# Designing a minibinder against an abasic site processing protein

An arginine, set in a strand and carrying a long, positively charged side chain, is the most distinctive residue of this site. The target is an abasic site processing protein from Paracoccaceae, possibly a single domain of it, and the binder is a 64-residue helical miniprotein.

Target sequence: MPGRIFLDQDGAALADHFGVAPADTPTGVDLAPDEELALVLPGKLITARWGMIPKGAVNARGRPVMEKLVNIRSETLHEKTAFAKIQHNRAVLPASGWYEWTGKTGRKTRWRISAPDQPLLAFAAIYDVWHMPGGRELVSFATLTCEPNADVRDIHHRMPVLLDDPAAWLAGEARPMRPAPDGTLTVEKSEL

Starting binder: MTKFEKIKDFLTREGWLKDFSDQDIQDLVQAPKEEILRIRAFLNKNFTEESFQKAEDFIEKYLQ

Predicted structure:
Amino acid sequence: MPGRIFLDQDGAALADHFGVAPADTPTGVDLAPDEELALVLPGKLITARWGMIPKGAVNARGRPVMEKLVNIRSETLHEKTAFAKIQHNRAVLPASGWYEWTGKTGRKTRWRISAPDQPLLAFAAIYDVWHMPGGRELVSFATLTCEPNADVRDIHHRMPVLLDDPAAWLAGEARPMRPAPDGTLTVEKSEL
Amino acid sequence: MTKFEKIKDFLTREGWLKDFSDQDIQDLVQAPKEEILRIRAFLNKNFTEESFQKAEDFIEKYLQ
Repeated sequence: MPGRIFLDQDGAALADHFGVAPADTPTGVDLAPDEELALVLPGKLITARWGMIPKGAVNARGRPVMEKLVNIRSETLHEKTAFAKIQHNRAVLPASGWYEWTGKTGRKTRWRISAPDQPLLAFAAIYDVWHMPGGRELVSFATLTCEPNADVRDIHHRMPVLLDDPAAWLAGEARPMRPAPDGTLTVEKSEL
Repeated sequence: MTKFEKIKDFLTREGWLKDFSDQDIQDLVQAPKEEILRIRAFLNKNFTEESFQKAEDFIEKYLQ
């Protein structure tokens, strides 16, 4: 499941691709949770934080719980009461590809995953808006995951839901939350 | 304690935490009970018969 992406398309290119109003959005070779990333909403392009943090949650010791949600399992999204208020807040995380790691701590292999026929992937996402003190709004998101296809299953037990029709998803149409077809992704060993 | 904290504490006590990212733990929190009881991804990383039984006992006692 994605925890690091790369994106070489700027906000103008993203806006053109998704048919939305342009905005300045970050690019990079190593984009991570807690960063402000490009996010496509219905009709617009924004920046938003990758990782939803539960507001006001505390553990039994009274300390804040920082259980940020980077990924949500698409199979159970509509069954969980925790997502009832946000399950229809549809977004797209644009990416040129993502990274996965295999092996043990200290001996990790990084894998770079992309589509050779697609310069841009569309990850299905759900967003939330947190209304901060002072009237500021923070938009955060999590990507949706599914079972891996044959290209990914030896690398990780989950993969992102990759949209074949991002416009239909953003419009609220029912979409199958299933893996991309086998043979559509290239998995390459990458230097750490 | 939250389900995330319970899983993380268990992995810490067993010495397995280094093999699980926070994202792996978040995915376990979200998994249906039947999938967690099988622990396919969890078992494929680090289990002997003894450690498999410990994981099953934890799931049955704490992740109901």

All structures and outcomes here are computed, and none has been measured in a laboratory. Each round alters the parent, meaning the best design so far. The first parent is the starting binder, which the prediction cannot place reliably on the target.

## The binder's helical framework

Problem 1. What does E35Q do? The binder's Glu35, in helix 3, has no contacts that can be trusted yet.

Solution. The substitution is predicted to be deleterious, and the parent stays. With the charge removed, the placement remains uncertain, so no contact explains the result.

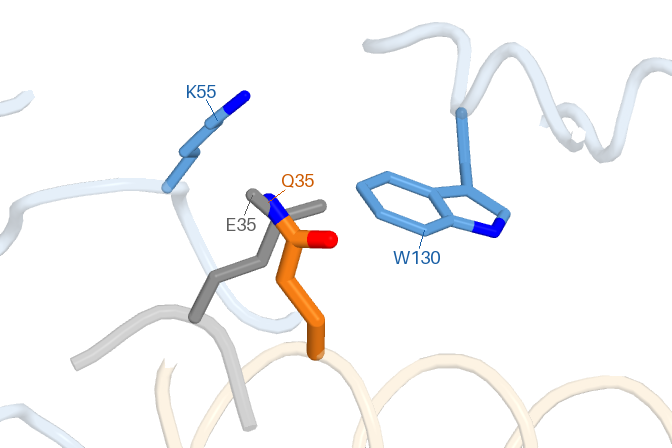
E35Q near target Lys55 and Trp130, with the old binder laid onto the new pose; close-ups show old side chains in gray, new ones in orange and target residues in blue. Only one of the repeated predictions is pictured each time, with dashes for its possible hydrogen bonds; some don't hold up in repeat predictions, and the text doesn't count them.

Problem 2. How does K6I+E35D fare? Neither Lys6, in binder helix 1, nor Glu35 has a known partner.

Solution. The pair is predicted to be deleterious. The binder still has no dependable position, and the two effects cannot be separated here.

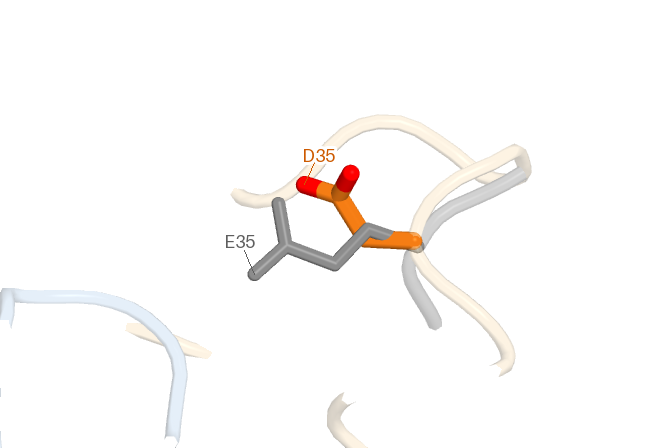
E35D, with the old binder laid onto the new pose and no target residue close enough to draw.

Problem 3. What about E35D alone, which shortens the same acid but keeps its charge?

Solution. Again the prediction is deleterious, so E35D needs no help from K6I to set this parent back. The unsettled pose offers no structural reason.

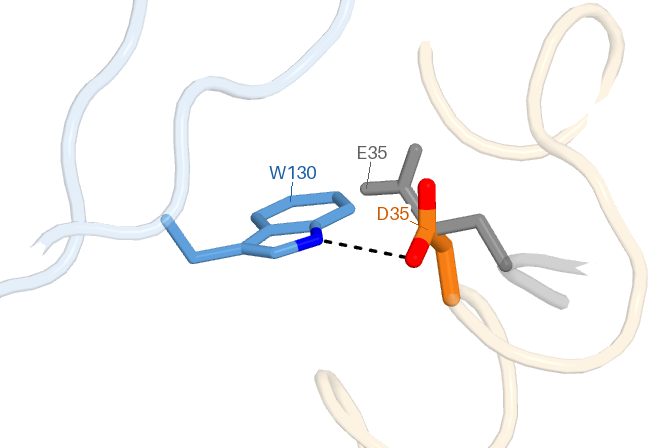
E35D near target Trp130, with the old binder laid onto the new pose.

Problem 4. What follows from E5Q+F52R? Binder Glu5 lies in helix 1 and Phe52 in helix 4, both without established contacts.

Solution. Together they are predicted to be beneficial, and both enter the parent. The binder now takes a credible pose, although neither Gln5 nor Arg52 touches the target consistently. The effect may be indirect, and this round credits neither alone.

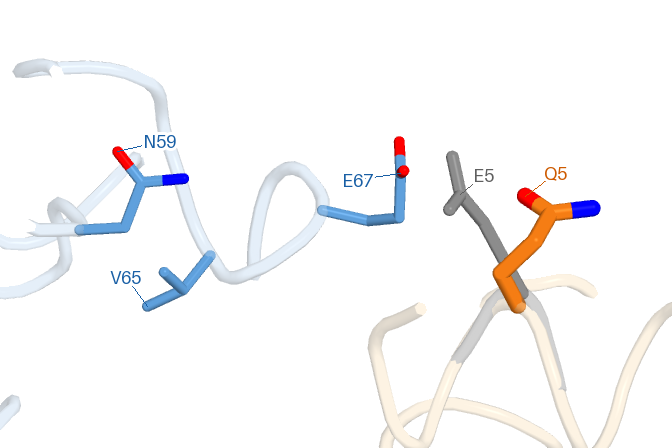
E5Q with target Asn59, Val65 and Glu67.

## Around the target's Val70 and Arg73

Problem 5. What is the effect of Q30I? Binder Gln30, in helix 2, hydrogen bonds to the backbone of target Asn71 and Arg73 and rests against Ile72 and Arg73.

Solution. This is predicted to be strongly deleterious, and the pose becomes unreliable. A glutamine amide can both donate and accept hydrogen bonds, which suits exposed strand backbone. Isoleucine's side chain can do neither, the likely cause.

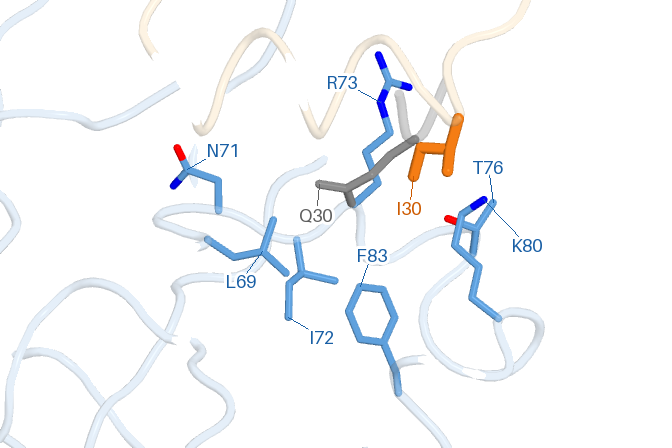
Q30I laid onto the parent's pose, with target Asn71, Ile72, Arg73 and their neighbors.

Problem 6. How does E35S fare, given that binder Glu35 now forms a salt bridge with target Arg73?

Solution. The predicted effect is deleterious, and the binder loses its settled placement. Serine is short and uncharged, so it presumably cannot replace that ion pair.

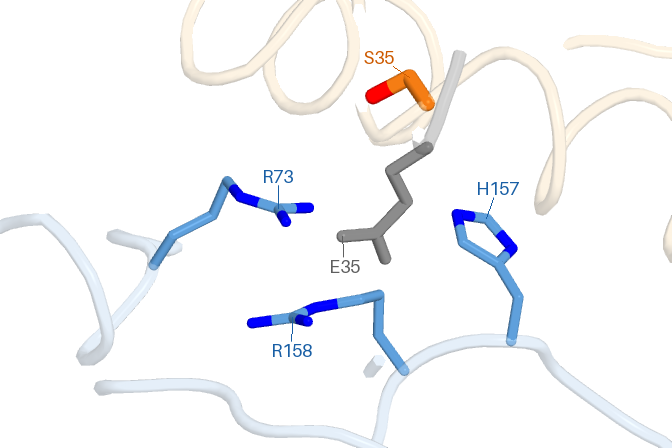
E35S with target Arg73, His157 and Arg158.

Problem 7. What does Q23E+Q30G do? In binder helix 2, Gln23 lies against target Val70, while Gln30 bonds to the strand backbone.

Solution. The combination is predicted to be strongly deleterious, leaving no trustworthy pose. Glycine removes the amide and tends to loosen helices, while glutamate brings charge toward a nonpolar valine. Either could contribute.

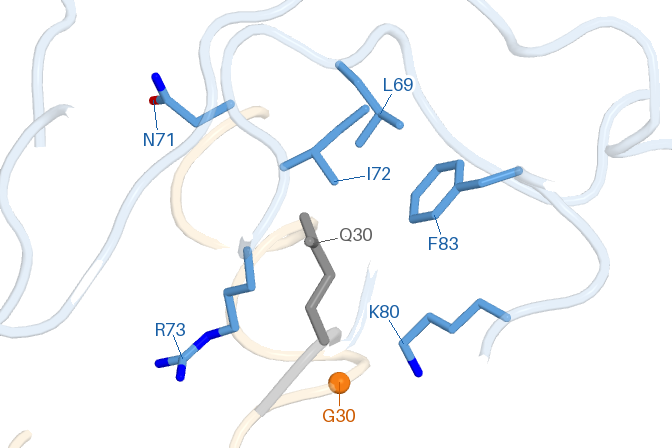
Q30G laid onto the parent's pose, with target Asn71, Ile72, Arg73 and nearby residues.

Problem 8. What happens with Q23L, at the same binder glutamine that meets target Val70?

Solution. Leucine is predicted to be beneficial and is carried forward. It keeps the contact with Val70, and its hydrocarbon side chain probably matches the valine better than an amide does.

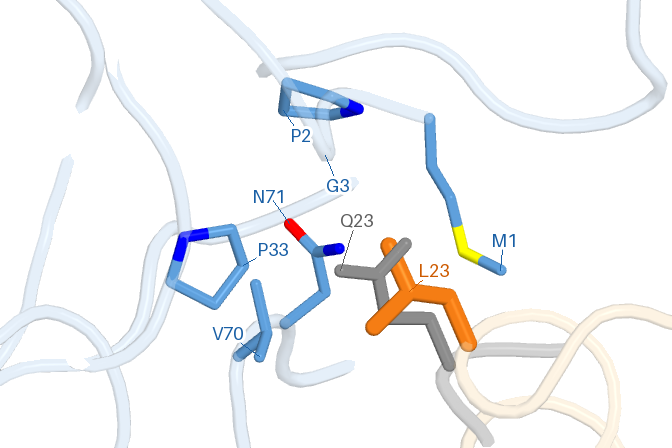
Q23L with target Val70, Asn71, Pro33 and Met1 through Gly3.

Problem 9. What comes of P32E? Binder Pro32, in the loop before helix 3, only grazes target Arg73.

Solution. The substitution is predicted to be deleterious. Glu32 finds no lasting partner, despite the nearby arginine. Binder Asp27 gains contact with Arg73, while binder Lys18 stops resting on target Thr105. Proline's rigidity may help shape this loop.

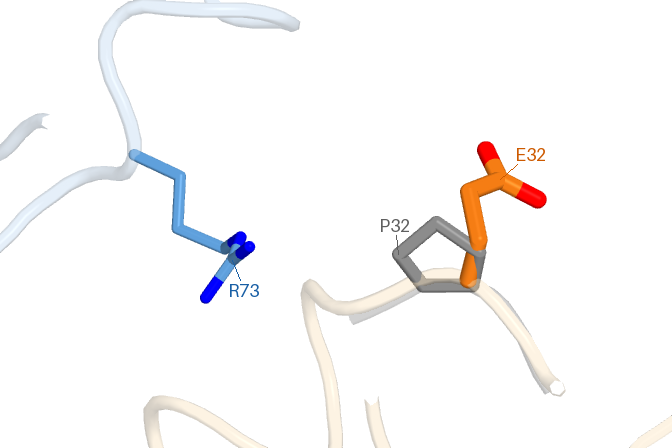
P32E with target Arg73.

Problem 10. How does Q30M compare? Binder Gln30 still bonds to the backbone of target Asn71 and Arg73 and leans on Arg73.

Solution. Methionine is predicted to be deleterious. It lies against target Lys80 and Phe83 instead, and that packing apparently fails to repay the lost hydrogen bonds.

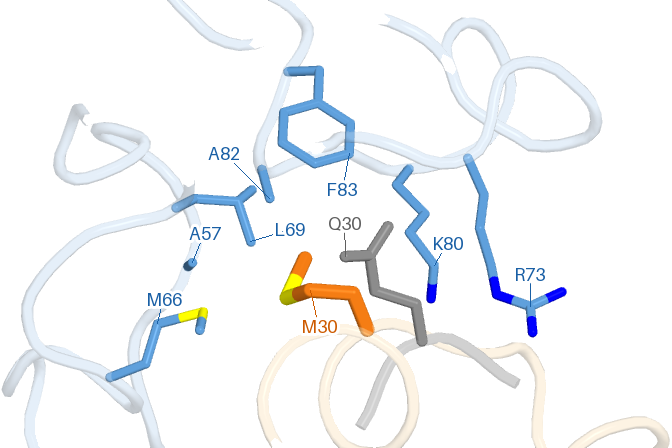
Q30M with target residues including Arg73, Lys80 and Phe83.

## Helix 2 and the target's loops

Problem 11. What does D24V do? Binder Asp24, in helix 2, hydrogen bonds to target His156.

Solution. A strongly deleterious effect is predicted, and the binder can no longer be placed with confidence. Valine cannot make that bond and is a poor helix former, and both shortcomings may matter.

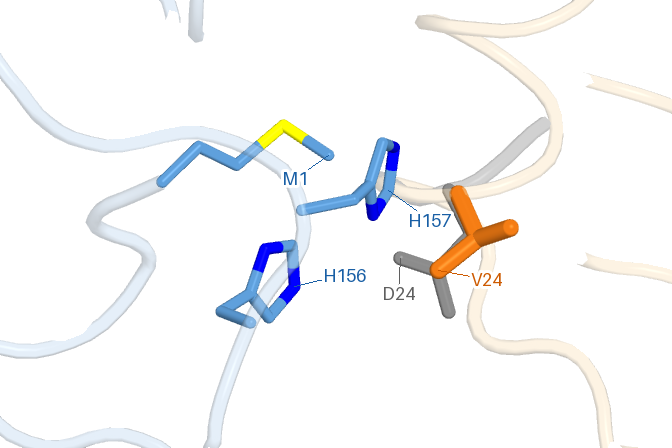
D24V with target Met1, His156 and His157.

Problem 12. What is the result of L23R, where binder Leu23 sits against target Val70?

Solution. Arginine is predicted to be deleterious. It retains Val70 and also reaches target Gly3, while binder Lys18 loses its packing against Thr105. As with glutamine, a polar tip seems less suited to this spot than leucine.

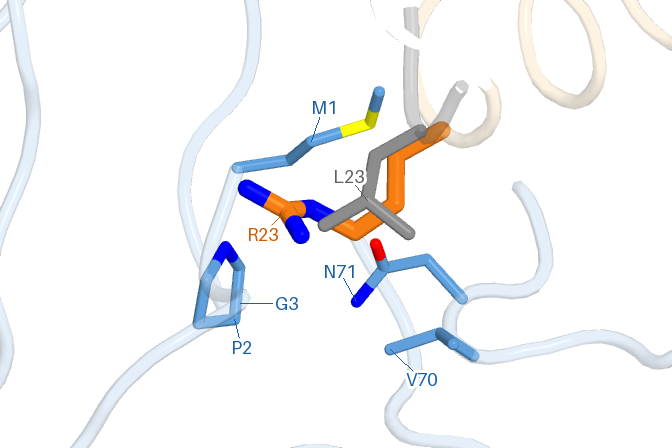
L23R with target Met1, Pro2, Gly3, Val70 and Asn71.

Problem 13. How does L28M+Q30T fare? In binder helix 2, Leu28 has no regular target contact, and Gln30 holds the backbone of Asn71 and Arg73.

Solution. The prediction for the pair is deleterious. Met28 stays clear of the target, and Thr30 touches target Lys80 without the backbone bonds. Elsewhere, binder Leu23 meets target Met1 and binder Asp27 meets Arg73. A threonine too short to reach the strand would fit the other results at position 30, but L28M may share the blame.

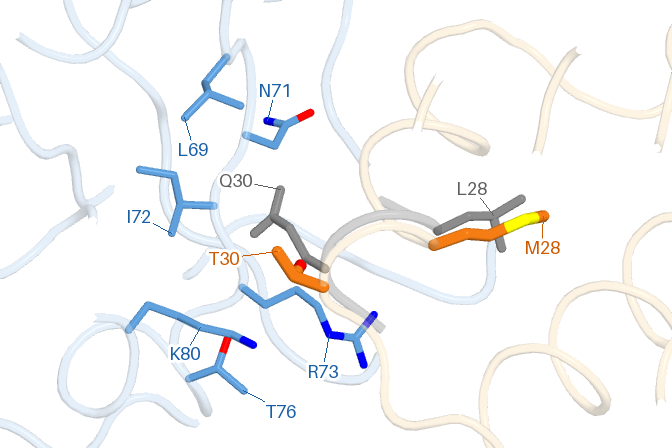
Q30T and L28M with target residues including Asn71, Arg73 and Lys80.

## Helix 3 and the rim of the interface

Problem 14. What does E35R+N46G do? Binder Glu35 pairs with target Arg73, while Asn46, in a binder loop, has no steady partner.

Solution. These substitutions are predicted to be deleterious. Neither new residue engages the target, and the salt bridge disappears. Binder Asp27 and Ala31 gain contact with Arg73, and Lys18 loses its packing on Thr105. Charge reversal is a plausible cause, though N46G is not tested separately.

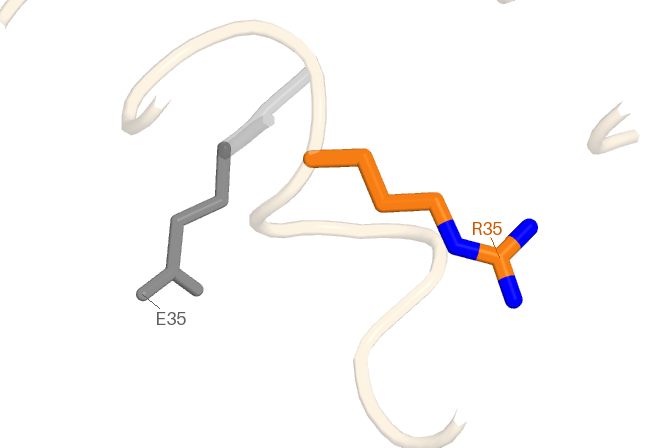
E35R, with the old binder laid onto the new pose and no target residue within drawing range.

Problem 15. What about T2N? Binder Thr2, in the opening loop, just brushes target Val65.

Solution. This one is predicted to be neutral, and the parent is kept. Asn2 makes no lasting contact, suggesting that the light touch contributes little.

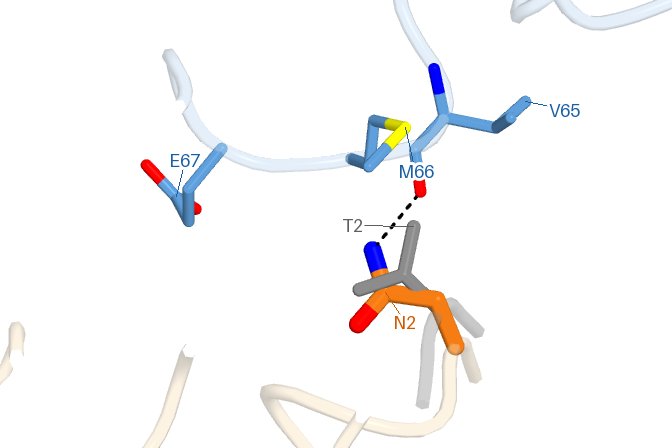
T2N with target Val65, Met66 and Glu67.

Problem 16. What follows from Q26D? Binder Gln26, in helix 2, hydrogen bonds to the backbone of target Lys68 and Val70 and nestles against Leu69.

Solution. Aspartate is predicted to be strongly deleterious. It keeps only a glancing contact with Lys68, and binder Lys18 no longer rests against Thr105. Being shorter and unable to donate a side-chain hydrogen bond, it probably cannot bridge this backbone.

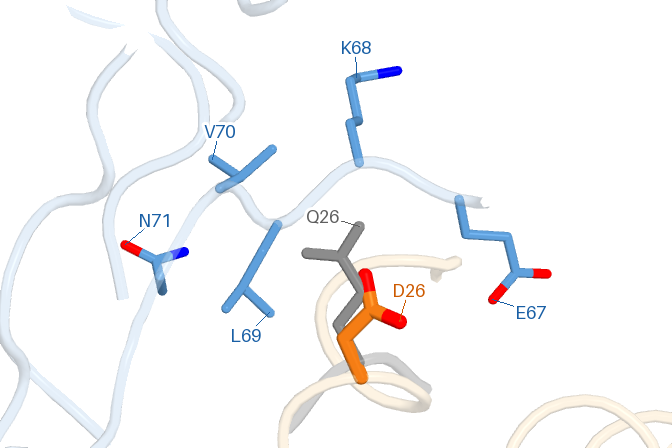
Q26D with target Glu67 through Asn71.

Problem 17. What is the effect of R40M? Binder Arg40, in helix 3, has no consistent contact with the target.

Solution. The change is predicted to be strongly beneficial and joins the parent. Met40 has no steady target contact either. However, binder Arg38 gains a salt bridge with target Glu147, binder Glu35 comes close to that same acid, and Lys18 loses its packing on Thr105. Methionine may help helix 3 settle differently, with the new salt bridge outweighing the repulsion between the acids.

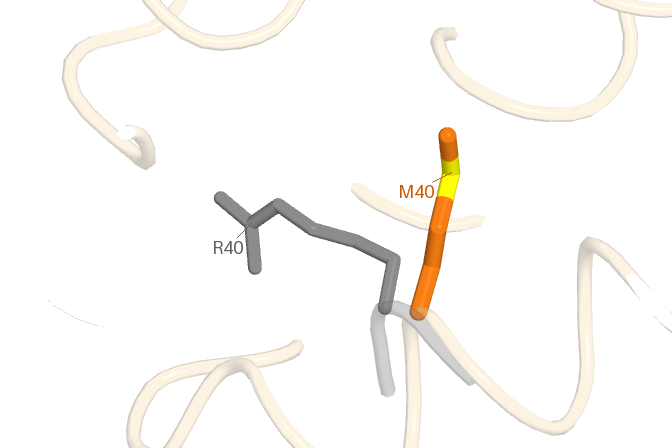
R40M, with no target residue near enough to draw.

Problem 18. How does Q5E fare? It restores the original residue in binder helix 1, where Gln5 has no stable partner.

Solution. The reversal is predicted to be neutral, so Gln5 stays. Glu5 also makes no steady contact. This hints that F52R mattered more in round 4, although the parent has changed since then.

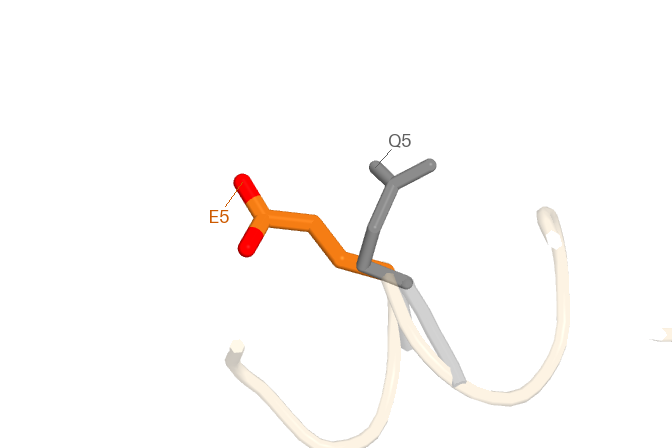
Q5E, with no target residue lying close enough to be shown.

## What the target wants from a binder

The best design comes from round 17 and carries E5Q+Q23L+R40M+F52R. Its interface is modelled with confidence and is predicted to be far better than the start.

Final binder: MTKFQKIKDFLTREGWLKDFSDLDIQDLVQAPKEEILRIMAFLNKNFTEESRQKAEDFIEKYLQ

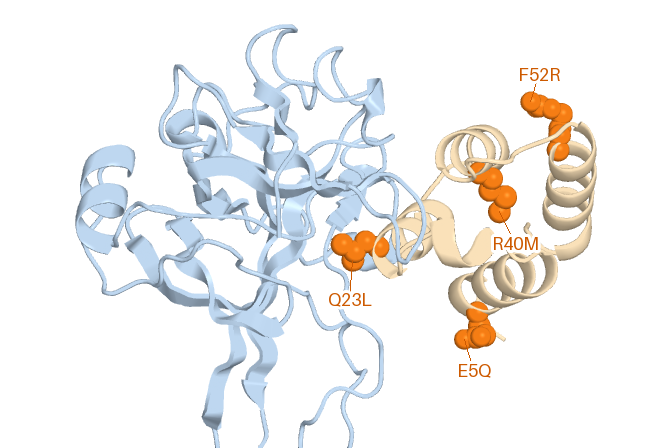
The final complex, with the target in pale blue, the binder in pale orange and side chains that differ from the start as orange spheres.

The predictions favor a polar helix 2 with a nonpolar patch. Binder Gln26 and Gln30 supply long amides for the target backbone between Lys68 and Arg73, Asp24 accepts a hydrogen bond from target His156, and Leu23 covers Val70. In helix 3, they favor Glu35 opposite target Arg73, and methionine over arginine at position 40, apparently for indirect reasons.

Other modelled contacts involve positions that are never substituted. Binder Asp27 forms salt bridges with target Arg73 and Arg158 and hydrogen bonds to His157, while binder Arg38 pairs with Glu147. Binder Ile39, Phe42 and Leu43 cluster around His157, with Phe42 extending to Ile155 and His156. Binder Phe4 meets target Glu67, and the backbone of Lys18 bonds to Thr105.

The predictions argue against shortening either key glutamine, making positions 24 or 30 nonpolar, putting arginine at 23, replacing Pro32 with glutamate, or giving up Glu35. Above all, they favor preserving helix 2's hydrogen bonds, whose loss accompanies the largest setbacks.